Biochemist: The target is bacterial dephospho-CoA kinase: MNIGLTGGIATGKSTVSQMLVKRGALLIDADVIAREVMEPGHPVLQAVRERFGPDVIYDDGTLNRKRLGEIVFSDPEKLKALNGLTHPAIRAEMRKRMAAYEAADPGRLVVVDIPLLYESGLETMFEQVMVVYVPRELQLKRLMQRDELTLEQAEARIRAQMDIEKKKERADILIDNSLGMDKTELQIAEFWRNKVLL

The starting minibinder is: MRDDDDEERRELEERLRRRGERLYERGGREPPDPRAFSELYWLALALGYDAREAERGLEVAVEVAERLRSRPPRSPPRRRRRR

Folding the sequences together gives this model.
């Protein structure tokens, strides 16, 4: 069984992912994959070199991210070209790791942690999507406290993502993280029991 | 090094800020499309920035875009009016 795990800014997604791993889930971190596809030895890095020139790679084979950034941030066509190389590779690597985990241990839950899952249009890659939810008002409060922001600053940051209430409506599995740690753990326990329905 | 990491973070934030300004000018008074901002997040990660650097740069770009939207939609004030 596989799920995509997402949430919104300040909803506590990492708390839920840790609870799932503690119960035996296998975790795939999409943010780590996004960085790893640009490391030496990946075919994507060679394609990037061919597309953008040899100056984007150091002599030791590592990415010259400052040089690549200079090229792509100033030119929308080149930015699209880079995304056209990296996004399919990230998706392919996620699928590869999911398939490997499911083949090695079919009875375990595979969790793919994706902060911007809906915004990236990735929901169809997974059997189900789990959303870590808090009401928007609590999301604002937690963000303001966490980052010492004014209300205006926190509202601007929350608007960078899809509204958490819309994610709640689209979720296959909802974990309400607004009710205290014990209630979050109880919901995970119920999900865990139900995923093995026999 | 720490000094090099801070400089790279500031460069990312500045580039994302300019991108936010362009999104505002292209979108007019409409809110930015969350898919456009998600593309900046994945780009920052692919360029080797960590998730906190990517999140911070995205947040700065959104703040800039929102500040520009709160202004009246008018031509650059000094160039046209001073002739």
């Amino acid at each position: 069984m596989n799920i995509g795990l997402t949430g919104g800014i300040a909803t506590g997604k990492s708390t839920v992912s840790q609870m799932l791993v503690k119960r035996g889930a296998l975790l795939i971190d999409a943010d780590v994959i996004a960085r790893e596809v640009m490391e030496p030895g990946h075919p994507v890095l060679q394609a990037v070199r061919e597309r953008f020139g040899p100056d984007v790679i150091y002599d030791d084979g590592t990415l010259n991210r400052k040089r690549l950034g200079e090229i792509v941030f100033s030119d929308p066509e080149k930015l699209k070209a880079l995304n056209g190389l990296t996004h399919p590779a990230i998706r392919a690597e996620m699928r590869k790791r999911m398939a490997a985990y499911e083949a090695a241990d079919p009875g375990r839950l595979v969790v793919v942690d994706i902060p911007l899952l809906y915004e990236s249009g990735l929901e169809t890659m997974f059997e189900q999507v789990m959303v870590v939810y808090v009401p928007r008002e609590l999301q604002l409060k937690r963000l303001m406290q966490r980052d010492e922001l004014t209300l205006e600053q926190a509202e601007a940051r929350i608007r960078a993502q899809m509204d958490i209430e819309k994610k709640k409506e689209r979720a296959d599995i909802l974990i309400d993280n607004s009710l205290g740690m014990d209630k979050t753990e109880l919901q995970i326990a119920e999900f865990w029991r139900n995923k093995v329905l026999l | 090094m720490r000094d090099d990491d801070d400089e790279e973070r500031r460069e990312l934030e500045e580039r994302l800020r300019r991108r936010g300004e362009r999104l505002y000018e292209r979108g007019g008074r409409e809110p930015p499309d969350p898919r456009a901002f998600s593309e900046l997040y994945w780009l920052a990660l692919a360029l080797g920035y960590d998730a906190r650097e990517a999140e911070r740069g995205l947040e700065v770009a959104v703040e800039v875009a929102e500040r520009l939207r709160s202004r009246p939609p008018r031509s650059p004030p000094r160039r046209r009016r001073r002739r």

Structural biologist: All structures and outcomes here are computed predictions, not measurements of binding.

Biochemist: The first trial is p.Arg19Trp, in the binder's first helix. What changes?

Structural biologist: Arg19 only grazes the target's Pro76 and Leu79. The predicted effect is positive, and this design becomes the template for further replacements. Trp19 makes no stable target contact, although binder Leu43 now meets target Val72, so the contacts leave the gain largely unexplained.

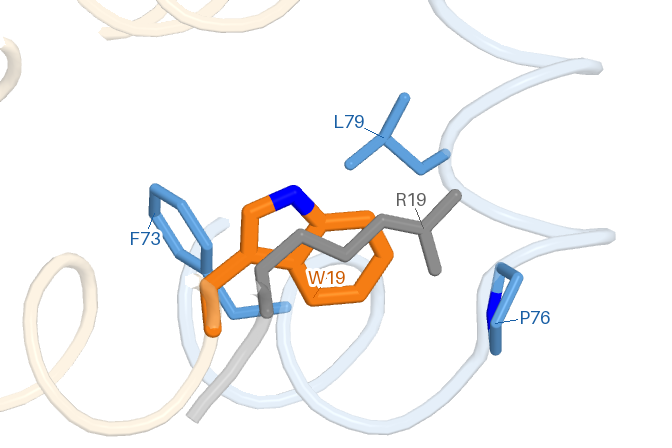
The p.Arg19Trp site near target Phe73, Pro76 and Leu79, with the old side chain gray, the new one orange and target residues blue. Throughout, dashed lines are the polar contacts of just the one model drawn; the text counts only contacts that most of the models share.

Biochemist: What about p.Tyr49Phe, in the loop after the binder's second helix?

Structural biologist: Tyr49 lightly touches the target's Arg35 and Arg65. The variant scores level with the template, which stays. Phe49 only brushes Arg35, and binder Glu8 loses its salt bridge to Arg65. The hydroxyl appears dispensable.

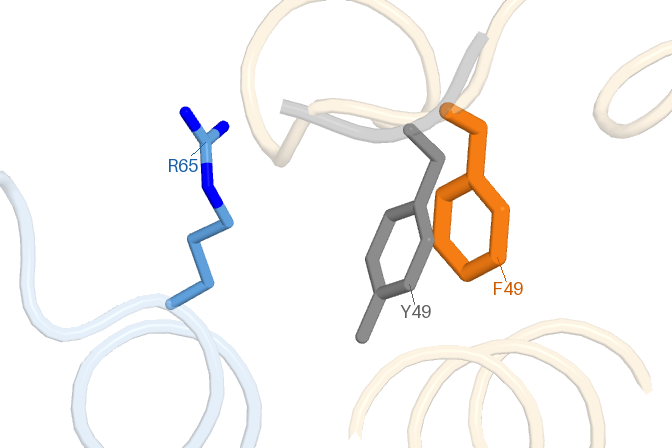
The p.Tyr49Phe replacement beside target Arg65.

Biochemist: And p.Leu40Val, in the second helix?

Structural biologist: Leu40 skims the target's Phe73 and Leu79. Predicted binding is essentially unchanged, so leucine stays. Valine skims the same residues, suggesting that a smaller nonpolar side chain suffices here.

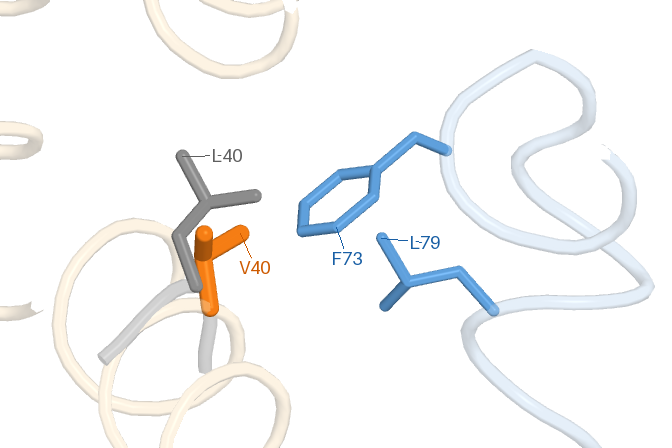
The p.Leu40Val replacement with target Phe73 and Leu79.

Biochemist: How does p.Pro34Leu/p.Tyr49Glu fare?

Structural biologist: Pro34, in the second helix, rests against the target's Ala160 and Gln161, while Tyr49 grazes Arg35 and Arg65. The pair is predicted to be neutral and is not kept. Leu34 also reaches target Met162, but Glu49 merely brushes Arg35, without a salt bridge. The replacements could each be harmless or could offset one another.

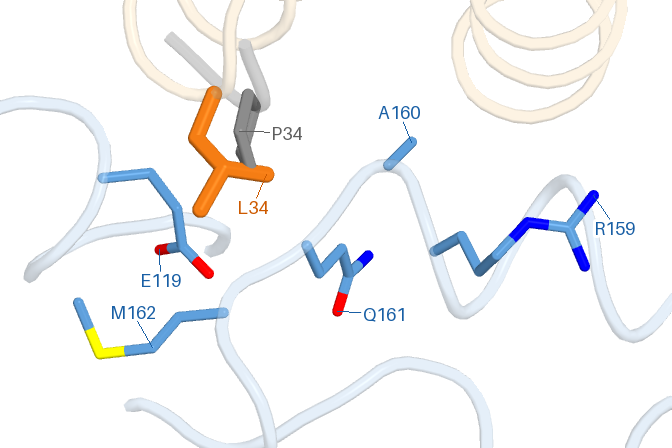
The p.Pro34Leu replacement with target Glu119, Arg159, Ala160, Gln161 and Met162.

Biochemist: What does p.Leu45Ile do?

Structural biologist: Leu45, also in the second helix, lies against the target's Asp31 and Ala34. No real change is predicted, and the template stands. Isoleucine keeps these contacts and adds Arg35, so either branching pattern seems to fit.

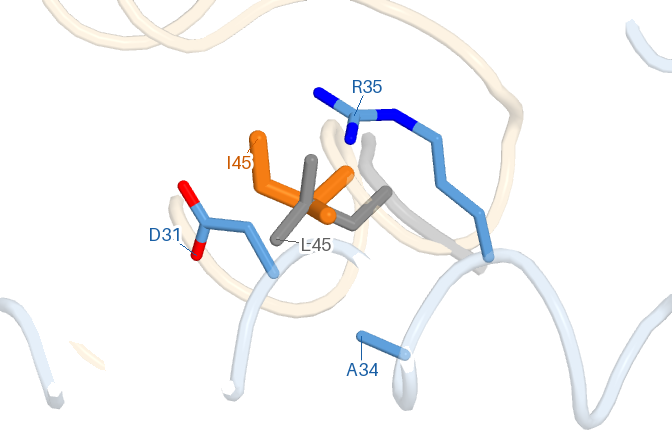
The p.Leu45Ile replacement with target Asp31, Ala34 and Arg35.

Biochemist: Next comes p.Leu47Tyr/p.Glu66Lys.

Structural biologist: Leu47, ending the second helix, nestles against the target's Leu68, Gly69 and Phe73. Glu66, in the third helix, touches target Ala156 and forms a salt bridge with Arg159. The combination is expected to hurt and is dropped. The binder shifts, with Tyr47 reaching Met38 and hydrogen bonding to Arg65 and Gly69, while Lys66 puts a positive charge near Arg159. Repulsion or the bulkier ring could be responsible, but neither is tested alone.

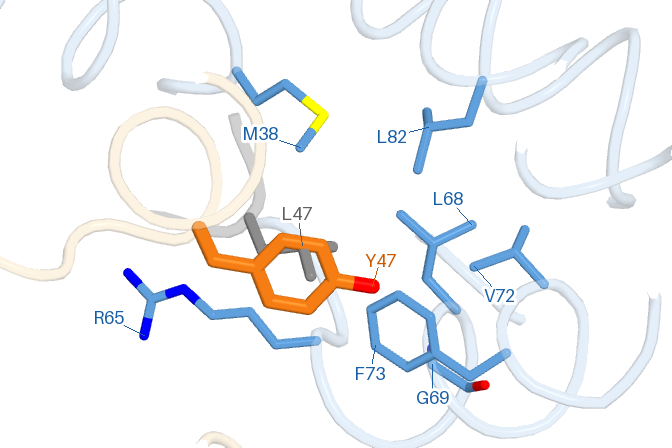
The p.Leu47Tyr replacement among target Met38, Arg65, Leu68, Gly69, Val72, Phe73 and Leu82.

Biochemist: What happens with p.Arg15Leu/p.Leu16Val, in the first helix?

Structural biologist: Arg15 lies along the target's Glu70 and Phe73, and Leu16 also touches Phe73. Together the replacements are predicted to boost binding, and both enter the template. Leu15 covers Gly69 as well as Glu70 and Phe73, while Val16 retains only slight contact with the ring. Leucine may suit this partly nonpolar surface better than arginine, though the credit cannot be divided.

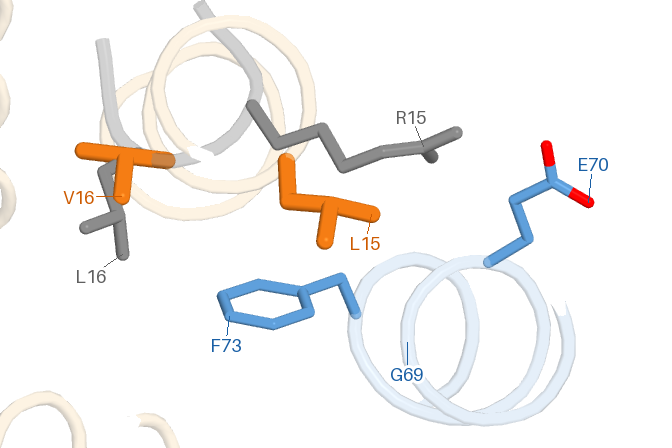
The p.Arg15Leu/p.Leu16Val replacements with target Gly69, Glu70 and Phe73.

Biochemist: And p.Glu66Asp?

Structural biologist: Glu66 touches the target's Ala156 and pairs with Arg159. The predicted effect is negligible, so glutamate remains. Asp66 loses Ala156 but preserves the salt bridge, which suggests that length matters little while the charge is kept.

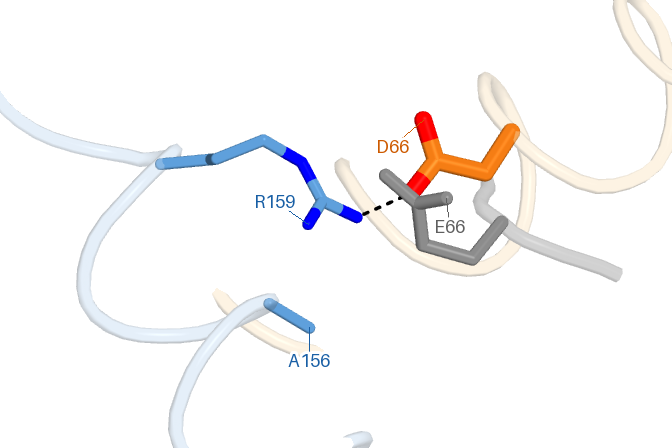
The p.Glu66Asp replacement with target Ala156 and Arg159.

Biochemist: What about p.Tyr49Ala?

Structural biologist: In the current template, Tyr49 leans on the target's Arg65. The variant scores below the template and is set aside. Ala49 has no lasting target contact, and binder Pro34 and Leu40 also lose contacts. Since phenylalanine was tolerated, as was glutamate alongside Leu34, this loop may need more side chain than a methyl group, though not necessarily a ring.

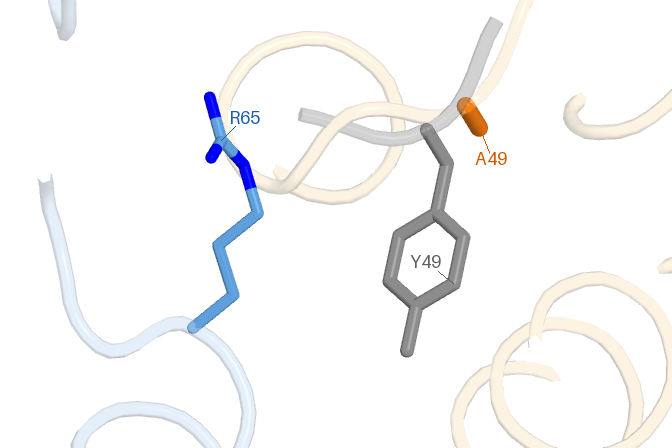
The p.Tyr49Ala replacement beside target Arg65.

Biochemist: How about p.Glu63Asp, in the third helix?

Structural biologist: Glu63 forms a salt bridge with the target's Arg157. Predicted binding holds about steady, and the template is unchanged. Asp63 makes the same bridge, so the shorter acid apparently reaches far enough.

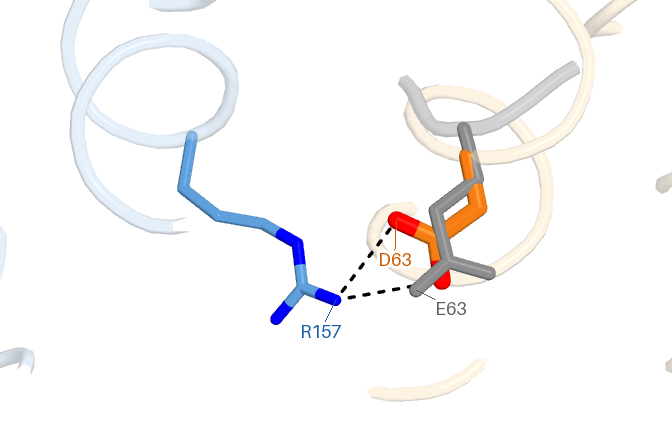
The p.Glu63Asp replacement with target Arg157.

Biochemist: What comes of p.Leu40Lys?

Structural biologist: Leu40 now sits against the target's Phe73. The predicted effect is strongly negative, so leucine is retained. Lys40 finds no stable partner, and binder Leu43, Leu47 and Tyr49 lose their respective contacts with target Val72, Gly69 and Arg65. Given that valine was tolerated, the likely problem is a charge beside a hydrophobic patch, where shedding water is costly.

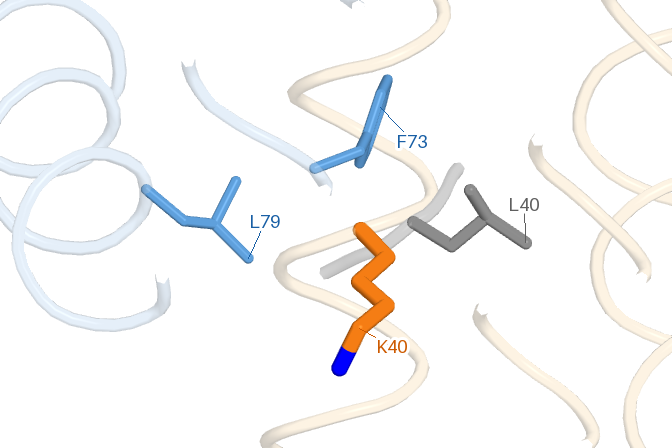
The p.Leu40Lys replacement with target Phe73 and Leu79.

Biochemist: And p.Pro34Leu by itself?

Structural biologist: Pro34 still contacts the target's Ala160 and Gln161. This replacement is expected to help and joins the template. Leu34 exchanges Ala160 for Met162, a plausible hydrophobic partner. Elsewhere, binder Trp19 gains a backbone hydrogen bond with target Phe73, and binder Leu23 meets Ser74 and Asp75, so the benefit may not be purely local. The earlier neutral result could reflect the accompanying Glu49 or the older template.

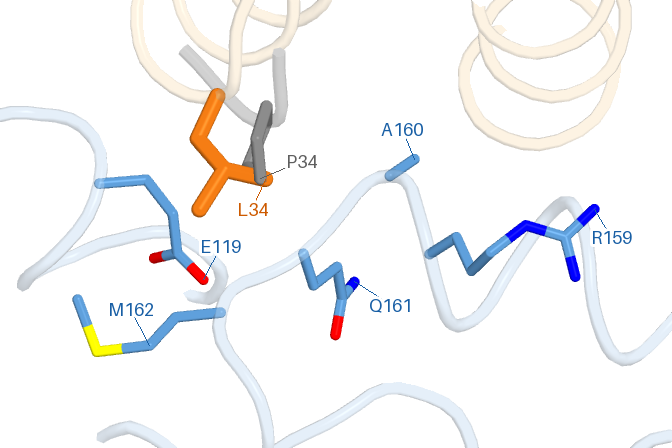
The p.Pro34Leu replacement with target Glu119, Arg159, Ala160, Gln161 and Met162.

Biochemist: What does p.Glu8Asp/p.Leu45Ile give?

Structural biologist: Glu8, in the first helix, lies against the target's Arg65 and forms a salt bridge with it. Leu45 touches target Asp31, Ala34 and Arg35. The pair scores about even with the template and is not adopted. Asp8 keeps the bridge without the packing, and Ile45 keeps leucine's partners, so the chemistry that matters probably survives.

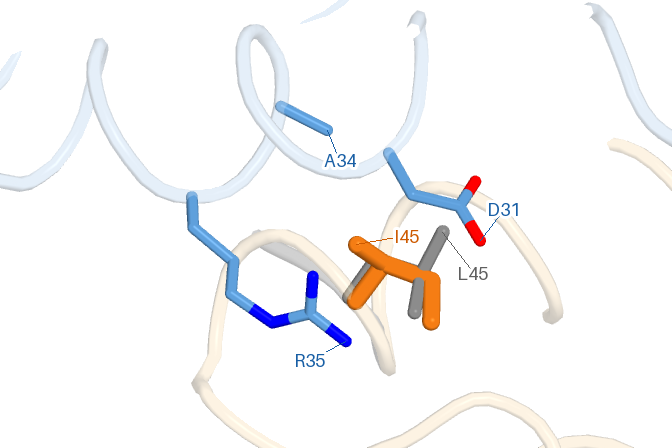
The p.Leu45Ile replacement with target Asp31, Ala34 and Arg35.

Biochemist: Then there is p.Ser38Ala/p.Glu59Gln.

Structural biologist: Ser38, in the second helix, touches the target's Leu116 and Glu119 and hydrogen bonds to the latter's backbone. Glu59, in the third, touches target Gln153 and forms a salt bridge with Arg157. The predicted effect is neutral, and neither is kept. Ala38 retains the packing without the hydrogen bond, while Gln59 turns the bridge into a hydrogen bond. Fit may matter more here than hydroxyl or charge.

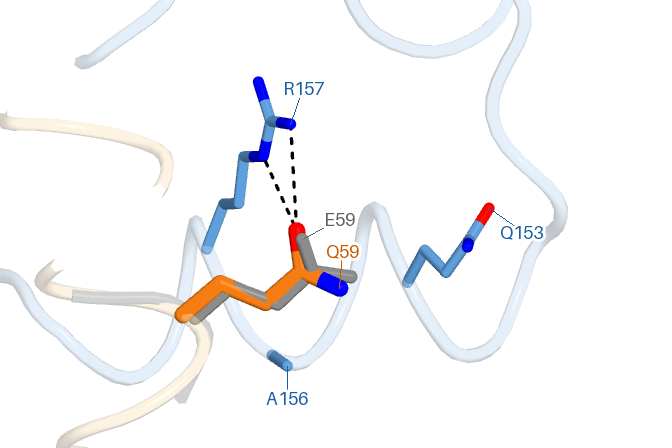
The p.Glu59Gln replacement with target Gln153, Ala156 and Arg157.

Biochemist: And p.Glu59Gln alone?

Structural biologist: Glu59 has the same target partners, Gln153 and Arg157. Again predicted binding hardly moves, and the template stays. Gln59 touches both and hydrogen bonds to Arg157, so an amide seems an adequate substitute. This also suggests that Ala38 was not hiding a large effect.

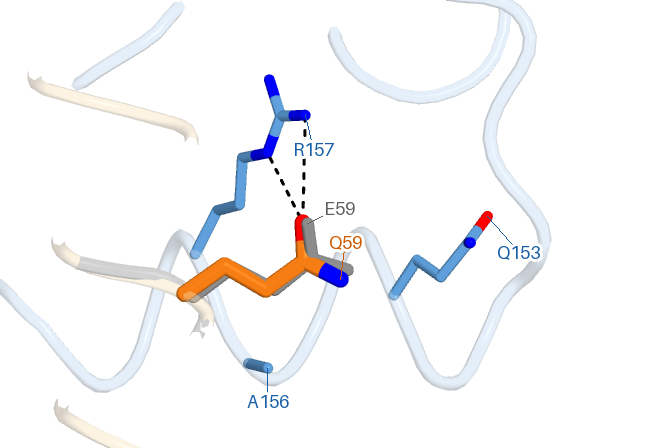
The p.Glu59Gln replacement on its own, with target Gln153, Ala156 and Arg157.

Biochemist: What about p.Trp42Thr/p.Leu43Thr, in the middle of the second helix?

Structural biologist: Trp42 fits among the target's Ala30, Ala34, His87, Ile90 and Ile114 and hydrogen bonds to Ser120. Leu43 meets target Phe73, Leu79 and Leu82. The variant scores on a par with the template and is not carried forward. Thr42 touches only His87, while Thr43 hydrogen bonds to Asn83 and His87. These bonds may compensate, but the contacts do not readily explain how so much packing can go without a penalty.

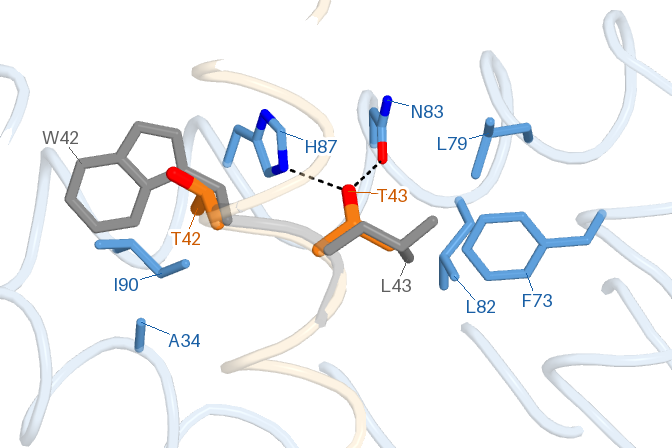
The p.Trp42Thr/p.Leu43Thr replacements among target Ala34, Phe73, Leu79, Leu82, Asn83, His87 and Ile90.

Biochemist: How does p.Phe37Met fare?

Structural biologist: Phe37, in the second helix, rests on the target's Ala160. The replacement is predicted to diminish binding, so phenylalanine stays. Met37 still touches Ala160, but binder Trp19 loses its backbone hydrogen bond to Phe73, and binder Leu23 leaves Ser74 and Asp75. The rigid ring may position the binder better than flexible methionine, though the local contacts do not show why.

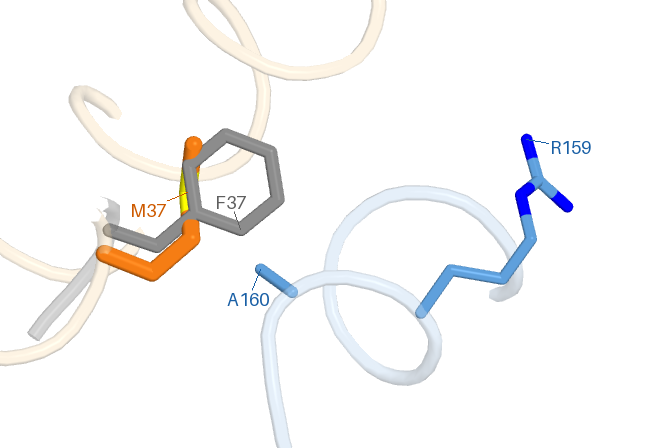
The p.Phe37Met replacement with target Arg159 and Ala160.

Biochemist: Which design is best overall?

Structural biologist: The one carrying p.Arg15Leu/p.Leu16Val/p.Arg19Trp/p.Pro34Leu. It scores far above the starting design, and its interface is confidently predicted.

Its sequence is: MRDDDDEERRELEELVRRWGERLYERGGREPPDLRAFSELYWLALALGYDAREAERGLEVAVEVAERLRSRPPRSPPRRRRRR

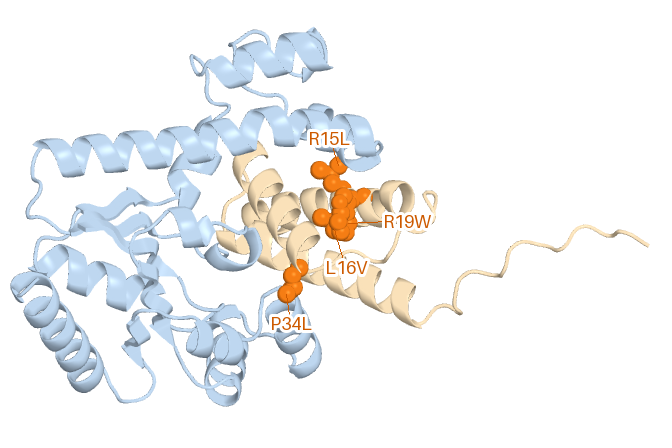
The whole final complex, with the target pale blue, the binder pale orange and side chains that differ from the start as orange spheres.

Biochemist: So what does this target want from a binder?

Structural biologist: The predictions favor nonpolar cover around the target's Phe73, supplied by binder Leu15, Trp19, Leu40, Leu43 and Leu47. Near target Ala160 to Met162, they favor leucine at binder position 34 and phenylalanine at 37. Binder Tyr41, Trp42 and Leu45 cover the surface around target Asp31 and Ala34, although isoleucine serves at 45 and threonines are tolerated together at 42 and 43.

Around these patches, target Arg65, Arg157 and Arg159 pair with acids at binder positions 8, 59 and 66, respectively. Aspartate is tolerated at 8 and 66, and glutamine at 59.

The predictions argue most strongly against lysine at binder position 40, which seems to need a nonpolar side chain. They also disfavor alanine at 49, methionine at 37, and tyrosine at 47 combined with lysine at 66.